Tuning a helical minibinder against ribosomal protein bS16

The surface this binder covers on the small ribosomal subunit protein bS16, from Alphaproteobacteria, mixes exposed hydrophobic side chains on strands and loops with plenty of arginine and lysine. The binder has 66 residues and two helices.

Target: MSLKIRLTRGGAKKRPFYAIVVTDARSPRDGRFIEKIGTYNPMLAKDHPERVVLNTERAKHWLSVGAQPTDRVELFLGRAEVIPAPSQRQNPKKAAPKAKAQERIKAEEAAAAKRAEAEAAGSAE

Starting binder: SEDDYFSPDEEMEMEFEAIDILDDVMPEAIELLKRLGVESIYEGLLSIWYMFYMMVRREEIRRRRQ

Here is the predicted structure of the unmutated complex.
Amino acid sequence: MSLKIRLTRGGAKKRPFYAIVVTDARSPRDGRFIEKIGTYNPMLAKDHPERVVLNTERAKHWLSVGAQPTDRVELFLGRAEVIPAPSQRQNPKKAAPKAKAQERIKAEEAAAAKRAEAEAAGSAE
Amino acid sequence: SEDDYFSPDEEMEMEFEAIDILDDVMPEAIELLKRLGVESIYEGLLSIWYMFYMMVRREEIRRRRQ
């Protein structure tokens, strides 16, 4: 089963309005959905508290069972702190390969120092 | 002529573009309208913006497809 959390268009032609819904990606025809978990009303000002209304408890549930949000829904979930906003507070650079390489170099240097120390002293640990 | 060149998802993405542009340019205008007591024209301005943007954007994409 392939679940999505997406926006569906409502409202009048010149007055966009969207529902935030959970759907089965295999049958998105006719606007059918499993559950409506919120609304997005861009006719309201950007700072209006009801511009995006989201049932966070239901959103958490559907995410926990593997539902995949679209890009725009992901932004709303991040603003509501249901998911982390990965680009907001962190720079996930490619530091991991460099850090792993440094760990190996340190381990090799420690092993070489320990071996040289053992040879010079003639003692066992 | 009367063929639908755009899926609902494609039209929705074009609307997101229009919304994002408006959010960048209207916050001061909205505040001015409120201060002057004429905020009632706000929704009309948005509707005209959405209609205009979608007309231009559809035409641009159609020409690109030809």
């Amino acid at each position: 089963m392939s679940l999505k959390i997406r926006l569906t268009r409502g409202g009048a032609k010149k007055r966009p309005f969207y529902a935030i819904v959970v759907t089965d990606a295999r049958s998105p025809r006719d606007g059918r959905f499993i559950e409506k978990i919120g609304t997005y009303n861009p006719m309201l000002a950007k700072d209006h508290p009801e511009r995006v209304v989201l049932n966070t408890e239901r959103a958490k549930h559907w995410l926990s069972v593997g539902a995949q949000p679209t890009d725009r829904v992901e932004l709303f979930l991040g603003r509501a702190e249901v998911i982390p906003a990965p680009s907001q507070r962190q720079n996930p650079k490619k530091a991991a390969p460099k850090a792993k390489a440094q760990e190996r170099i340190k381990a090799e240097e420690a092993a070489a120092a320990k071996r040289a120390e053992a040879e010079a002293a003639g003692s066992a640990e | 002529s009367e063929d639908d060149y755009f899926s609902p998802d494609e039209e929705m993405e074009m609307e997101f573009e229009a919304i994002d542009i408006l959010d960048d340019v209207m916050p001061e205008a909205i505040e001015l309208l409120k201060r002057l007591g004429v905020e009632s024209i706000y929704e009309g301005l948005l509707s005209i913006w959405y209609m205009f943007y979608m007309m231009v954007r559809r035409e641009e994409i159609r020409r690109r497809r030809q």

Every structure and every change in binding here comes from computation, and none from experiment. Each candidate is compared with the parent sequence, meaning the best design so far.

E15R/D23F/Y50A is predicted to bind far worse. In the parent, Glu15 and Asp23 on helix 1 form salt bridges with target Arg9 and Arg51, while Tyr50 on helix 2 rests against target Pro16 and Met43. The candidate cannot be placed reliably. Losing two acids on a basic surface is a plausible cause, but the swaps cannot be separated.

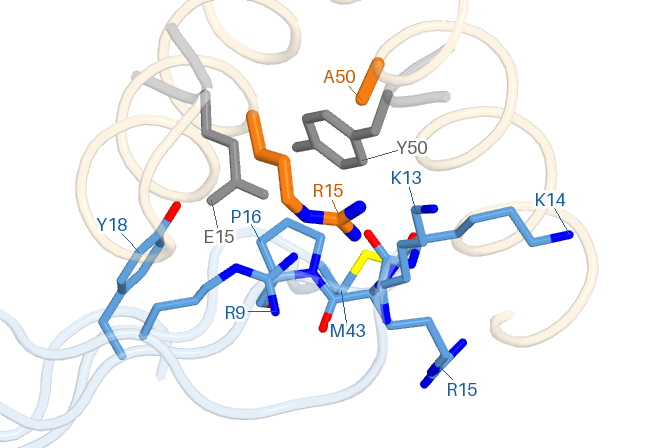
E15R and Y50A on the parent's pose near target Arg9, Pro16 and Met43, with old side chains gray, new ones orange and target residues blue. In every panel, a dashed line is a polar contact in that particular model; the text goes by what most predictions agree on, which may be fewer bonds.

P8E is predicted to diminish binding. Pro8, in helix 1, has no lasting contact with the target, and the candidate's pose is uncertain, so contacts do not explain the drop.

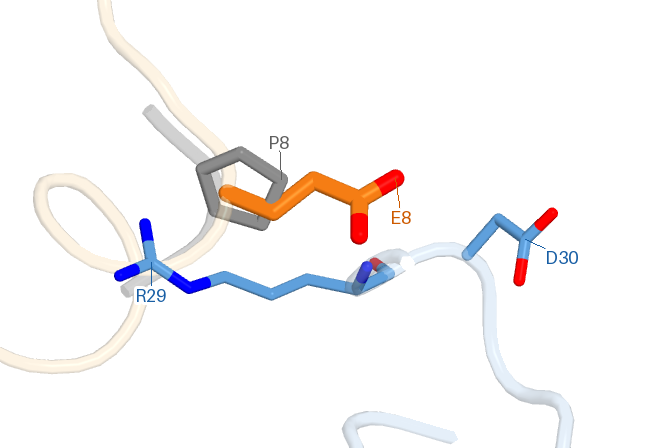
P8E, with target Arg29 and Asp30.

E60W is predicted to boost binding greatly. Neither side chain at this helix 2 position holds on to the target, so the effect seems indirect. The binder shifts, bringing Ile19, Leu22 and Val25 against target Tyr18, Met43 and Ala101 respectively, while Ser47 and Tyr50 let go of target Lys14 and Pro16. E60W joins the parent sequence.

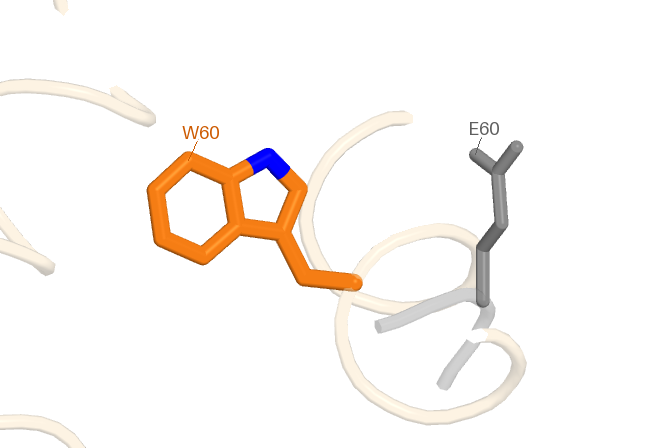
E60W, with the old binder laid onto the new pose and no target residue close enough to draw.

With M26Y, the design is predicted to bind much worse. Met26, in helix 1, has no regular target partner, and no dependable pose emerges with tyrosine, leaving the reason unclear.

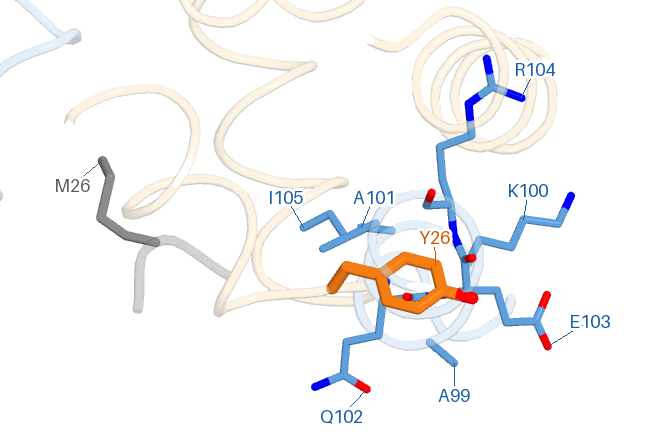
M26Y on the parent's pose, with target Ala99 through Ile105.

A29M leaves predicted binding about the same. Ala29, in helix 1, only grazes target Ile105, whereas methionine reaches target Glu109. The pose moves and contacts are traded: Ile21 picks up target Ile105, for example, as Leu32 loses it. Gains and losses may cancel, and the parent sequence stands.

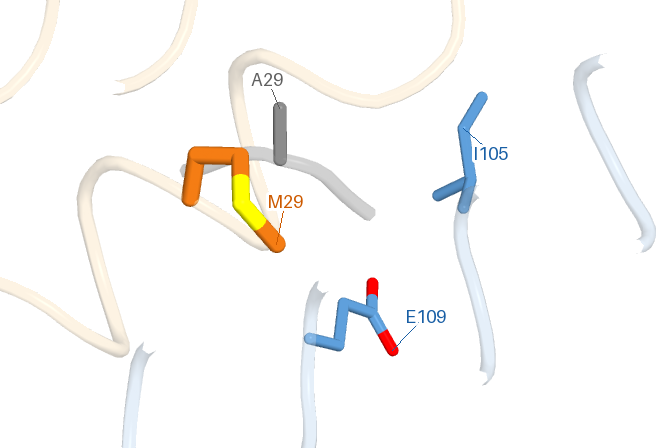
A29M beside target Ile105 and Glu109.

P8E, now in the Trp60 background, is predicted to diminish binding sharply. Neither residue engages the target, but the binder moves. Tyr50 and Met51 meet target Pro16 and Lys14, while Leu22, Val25 and Glu28 lose target Met43, Ala101 and Gln102. Since the swap fares poorly in both backgrounds, proline may help set the start of helix 1.

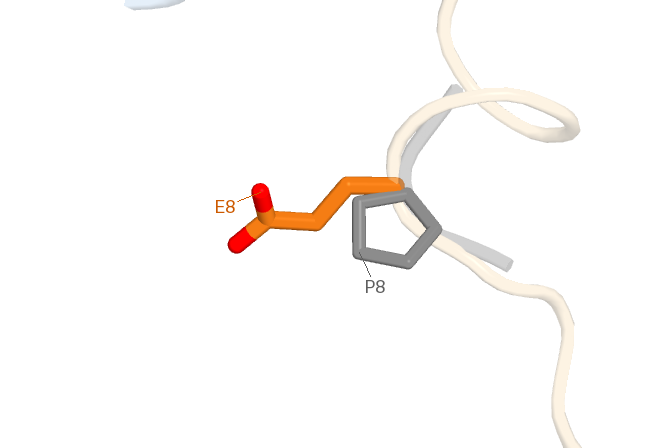
P8E, with no target residue near enough to show.

D24E makes no appreciable difference to predicted binding. Either acid lies against target Lys98 from helix 1, so an extra methylene with the same charge apparently matters little. Asp24 stays.

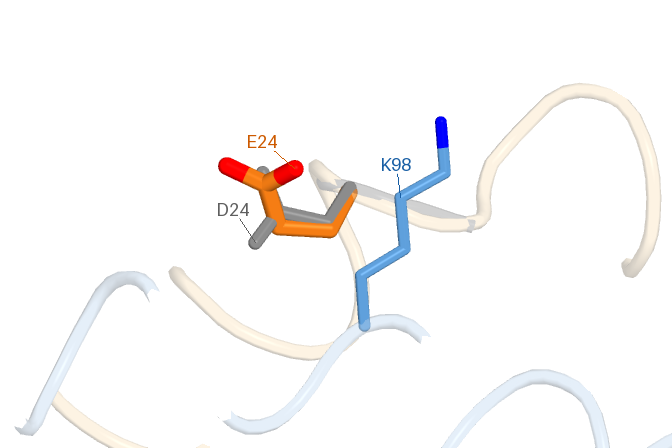
D24E next to target Lys98.

E13Q/M26Y/L46Y is predicted to bind better and becomes the parent sequence. Position 13 has no stable target contact either way. Unlike methionine, Tyr26 hydrogen bonds to the backbone of target Met43 and Ala45 and nestles against target Leu44 and Ala45. On helix 2, Tyr46 keeps leucine's contacts with target Arg15 and Met43 and adds target Pro16. Tyrosine suits exposed loops, offering a broad ring and a hydroxyl for free backbone groups. Yet M26Y alone is strongly unfavorable, so its value seems to depend on its companions, and no single swap earns the credit.

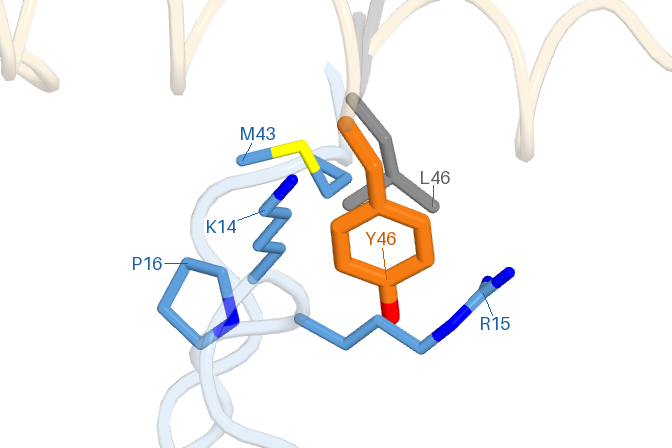
L46Y among target Lys14, Arg15, Pro16 and Met43.

D24E/Y46E/W49E is predicted to diminish binding severely. The parent's Tyr46 and Trp49 together cover target Lys14, Arg15, Pro16 and Met43, while Asp24 just brushes target Lys98. No trustworthy pose results. As D24E was neutral earlier, losing the rings is the likelier cause: even beside basic residues, glutamate is poor cover for proline and methionine.

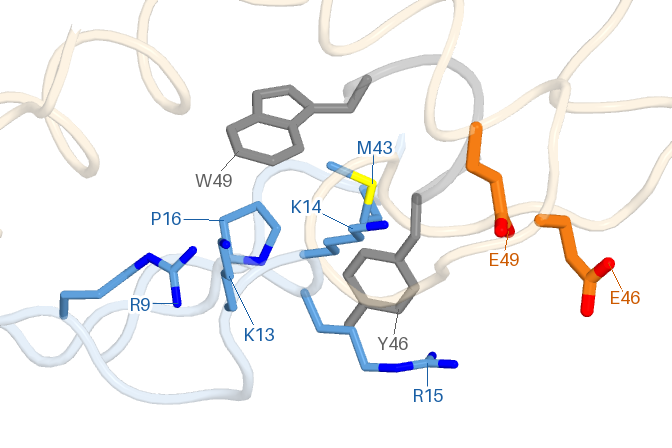
W49E and Y46E on the parent's pose, near target Lys14, Arg15, Pro16 and Met43.

The candidate E15Y/Y26M/Y50Q is predicted to bind far worse. It gives up the charge pairing Glu15 with target Arg9, the Tyr26 side chain that bonds to the target backbone, and the Tyr50 ring against target Lys14. Its placement is uncertain, and any of these losses could contribute.

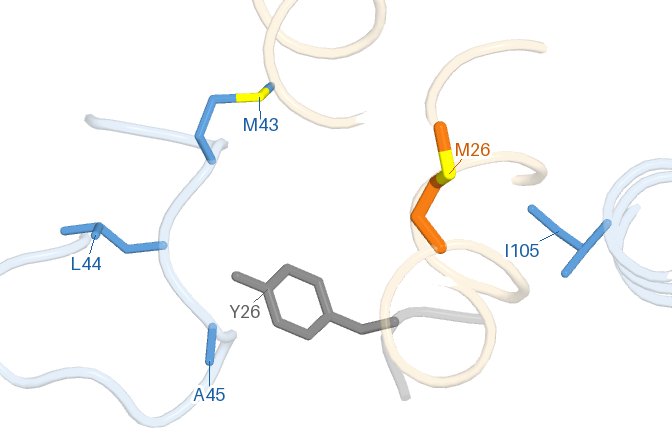
Y26M on the parent's pose, with target Met43, Leu44, Ala45 and Ile105.

Together, E28Y/L32Y/L45W are predicted to diminish binding greatly. On helix 1, position 28 loses its hydrogen bond to target Gln102, and position 32 trades target Ile105 and Glu108 for Ala113, keeping Glu109. On helix 2, Trp45 touches target Met43 as leucine did. The added bulk may displace the binder, which also loses Leu22 and Val25 contacts and one Tyr26 hydrogen bond.

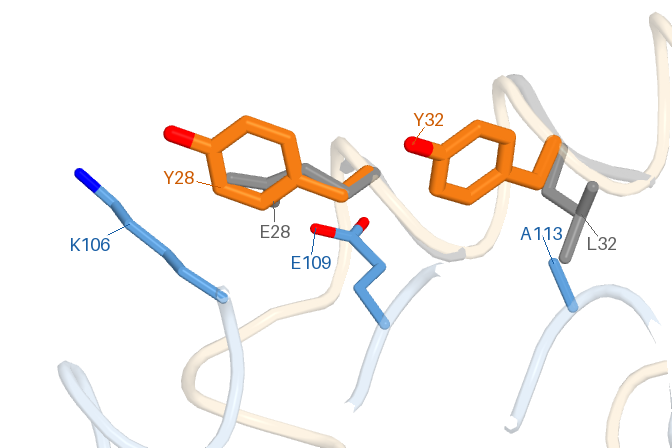
L32Y and E28Y, with the old binder on the new pose, near target Lys106, Glu109 and Ala113.

D24E/Y26F/Y46K is predicted to bind much worse. Glu24 settles against target Lys98. Phe26 still touches target Ala45 but has no hydroxyl for the backbone hydrogen bonds. Lys46 keeps target Met43, loses target Pro16 and puts a positive charge beside target Arg15. Leu45 also slips off target Met43. Lost bonds and charge repulsion are both reasonable suspects.

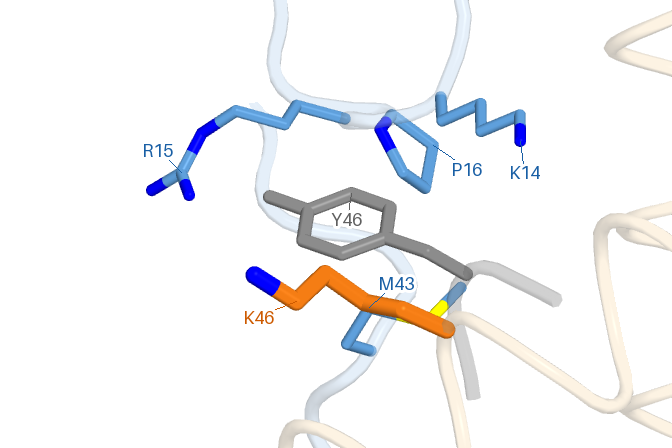
Y46K with target Lys14, Arg15, Pro16 and Met43.

Combining I21S/L22F/V25M on helix 1 is predicted to diminish binding steeply. In the parent, Ile21 skims target Ala101, Leu22 meets target Met43, and Val25 fits against target Ala101 and Ile105. Larger residues at 22 and 25 may crowd this junction, though there is no reliable pose to check.

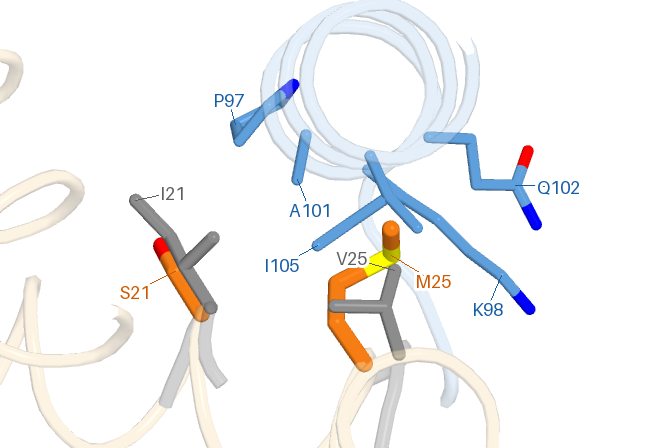
V25M and I21S on the parent's pose, near target Lys98, Ala101 and Ile105.

With E15K, the binder is predicted to bind far worse. Glu15 forms a salt bridge with target Arg9 and a hydrogen bond with target Tyr18, and lysine keeps neither. The pose shifts, taking Met12, Ile19 and Val25 off target Leu7, Tyr18 and Ala101. This single swap suggests that the carboxylate helps anchor helix 1.

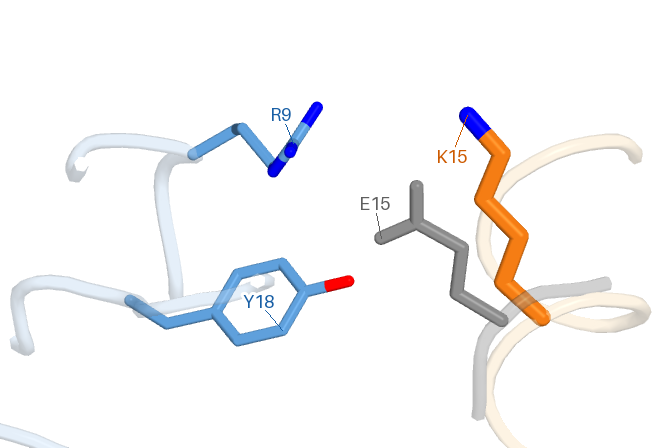
E15K beside target Arg9 and Tyr18.

F16Y/Y46W/Y50Q is predicted to bind much worse. Tyr16 retains phenylalanine's contacts with target Leu7, Tyr18 and Arg72. Trp46 keeps target Arg15 and Met43 but misses Pro16, and Gln50 stays on target Lys14, adding a hydrogen bond to its backbone. Elsewhere, helix 1 gains contacts with target Lys94 and Lys98, while Val25 and Glu28 lose target Ala101 and Gln102. This mixed exchange does not readily explain so large a drop.

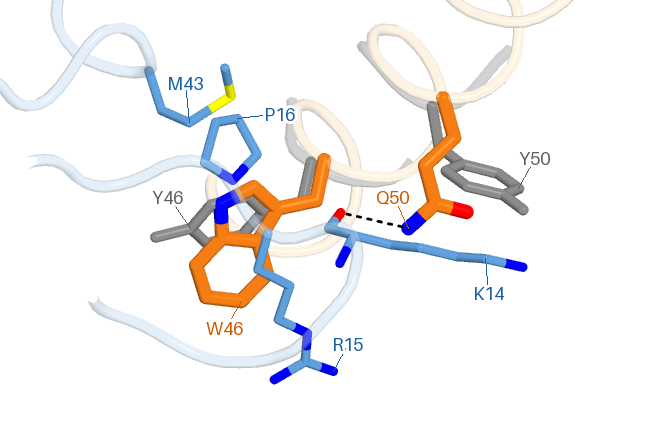
Y46W and Y50Q near target Lys14, Arg15, Pro16 and Met43.

E15L is predicted to diminish binding drastically. Leucine cannot reproduce the polar bonds from Glu15 to target Arg9 and Tyr18, and the candidate finds no convincing pose. Because a neutral residue suffers as lysine does, losing the carboxylate appears sufficient, even without repulsion.

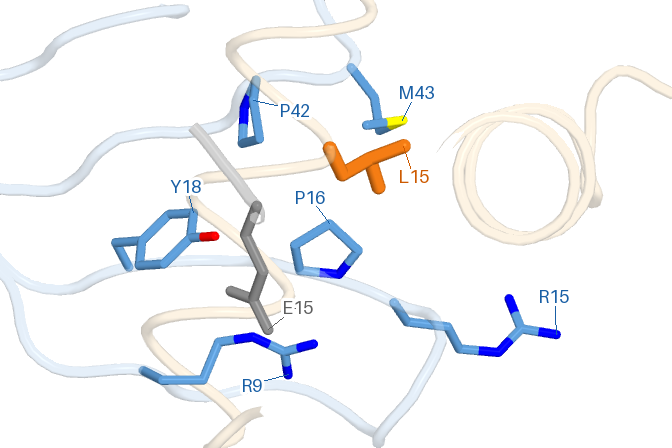
E15L on the parent's pose, with target Arg9, Tyr18 and nearby loop residues.

The L22P candidate is predicted to bind far worse. Leu22 leans on target Met43 from within helix 1, where proline would remove a backbone hydrogen bond and could cause a kink. That is a likely explanation, although the pose is unresolved.

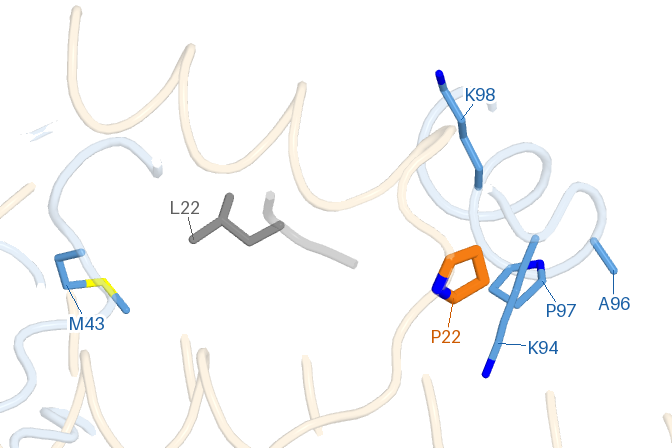
L22P on the parent's pose, with target Met43, Pro97 and Lys98.

Predicted binding is essentially unchanged by L32F. Both side chains lie across target Ile105, Glu108 and Glu109, so this spot seems to accept a ring without rewarding it. Leu32 is retained.

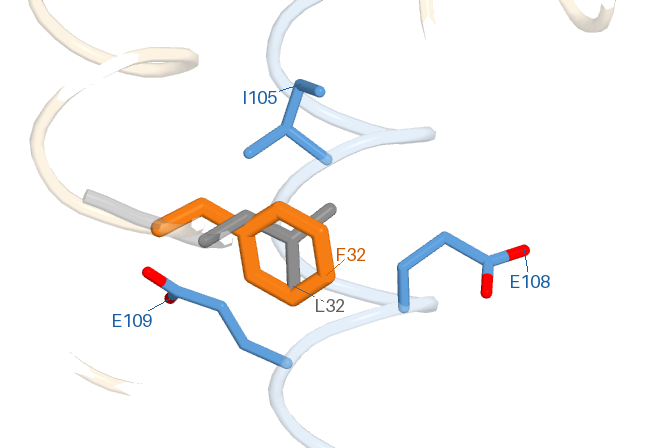
L32F with target Ile105, Glu108 and Glu109.

M12V/E28K/F52Y is predicted to diminish binding heavily. Met12 reaches target Leu7, Arg9 and Tyr18, but the shorter valine holds none of them. Lys28 drops the hydrogen bond to target Gln102. On helix 2, Phe52 covers target Ala101 and Ile105, whereas tyrosine only skims target Glu109. The binder shifts, gaining contacts at target Lys14 and Arg15 but losing some from Leu22, Val25 and Leu32. All three swaps may share the blame.

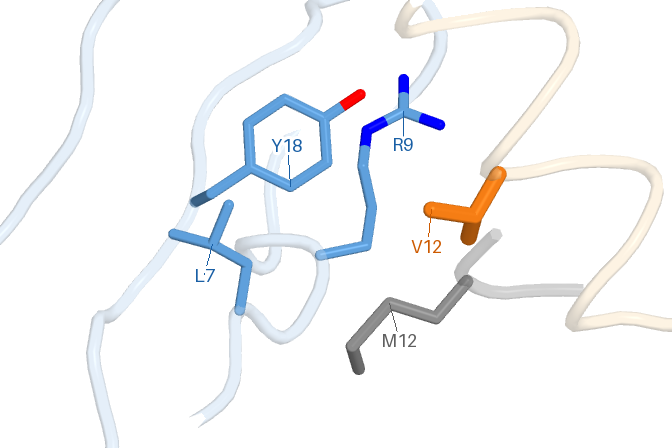
M12V near target Leu7, Arg9 and Tyr18.

The best design overall carries E13Q/M26Y/L46Y/E60W. It is predicted to bind far better than the start, with a confidently modelled interface.

Final binder: SEDDYFSPDEEMQMEFEAIDILDDVYPEAIELLKRLGVESIYEGLYSIWYMFYMMVRREWIRRRRQ

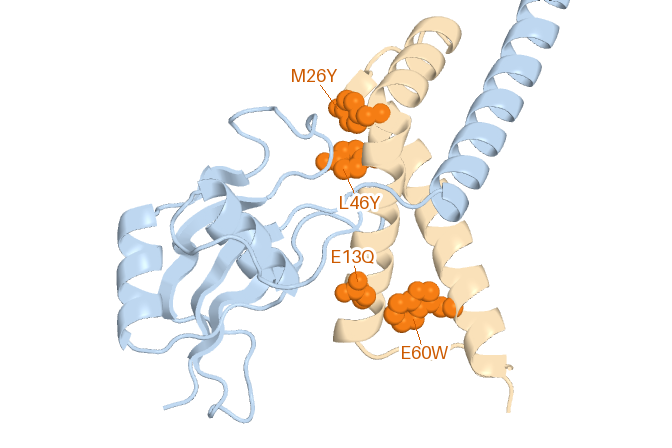
The whole final complex, with the target pale blue, the binder pale orange and side chains that differ from the start as orange spheres.

For this target, the predictions favor acids facing its arginines. The evidence is clearest for binder Glu15 at target Arg9, while Asp20, Asp23 and Glu43 pair with target Arg72, Arg51 and Arg15. Alongside these, they favor hydrophobic cover: Met12, Phe16 and Ile19 around target Tyr18, Leu22 and Leu45 on target Met43, and Val25, Phe52 and either leucine or phenylalanine at 32 along the target helix bearing Ile105.

At the target's loops, the favored arrangement is aromatic, with Tyr26 bonding to the backbone and Tyr46 and Trp49 spanning target Pro16 and Met43. Support for these comes from combined swaps, and Tyr26 is unfavorable when introduced alone. Pro8 and Trp60 are also favored despite lacking steady contacts. The predictions argue against lysine or leucine at 15 and proline at 22 and, less directly, against charged residues at 46 and 49 or extra bulk at 22 and 25.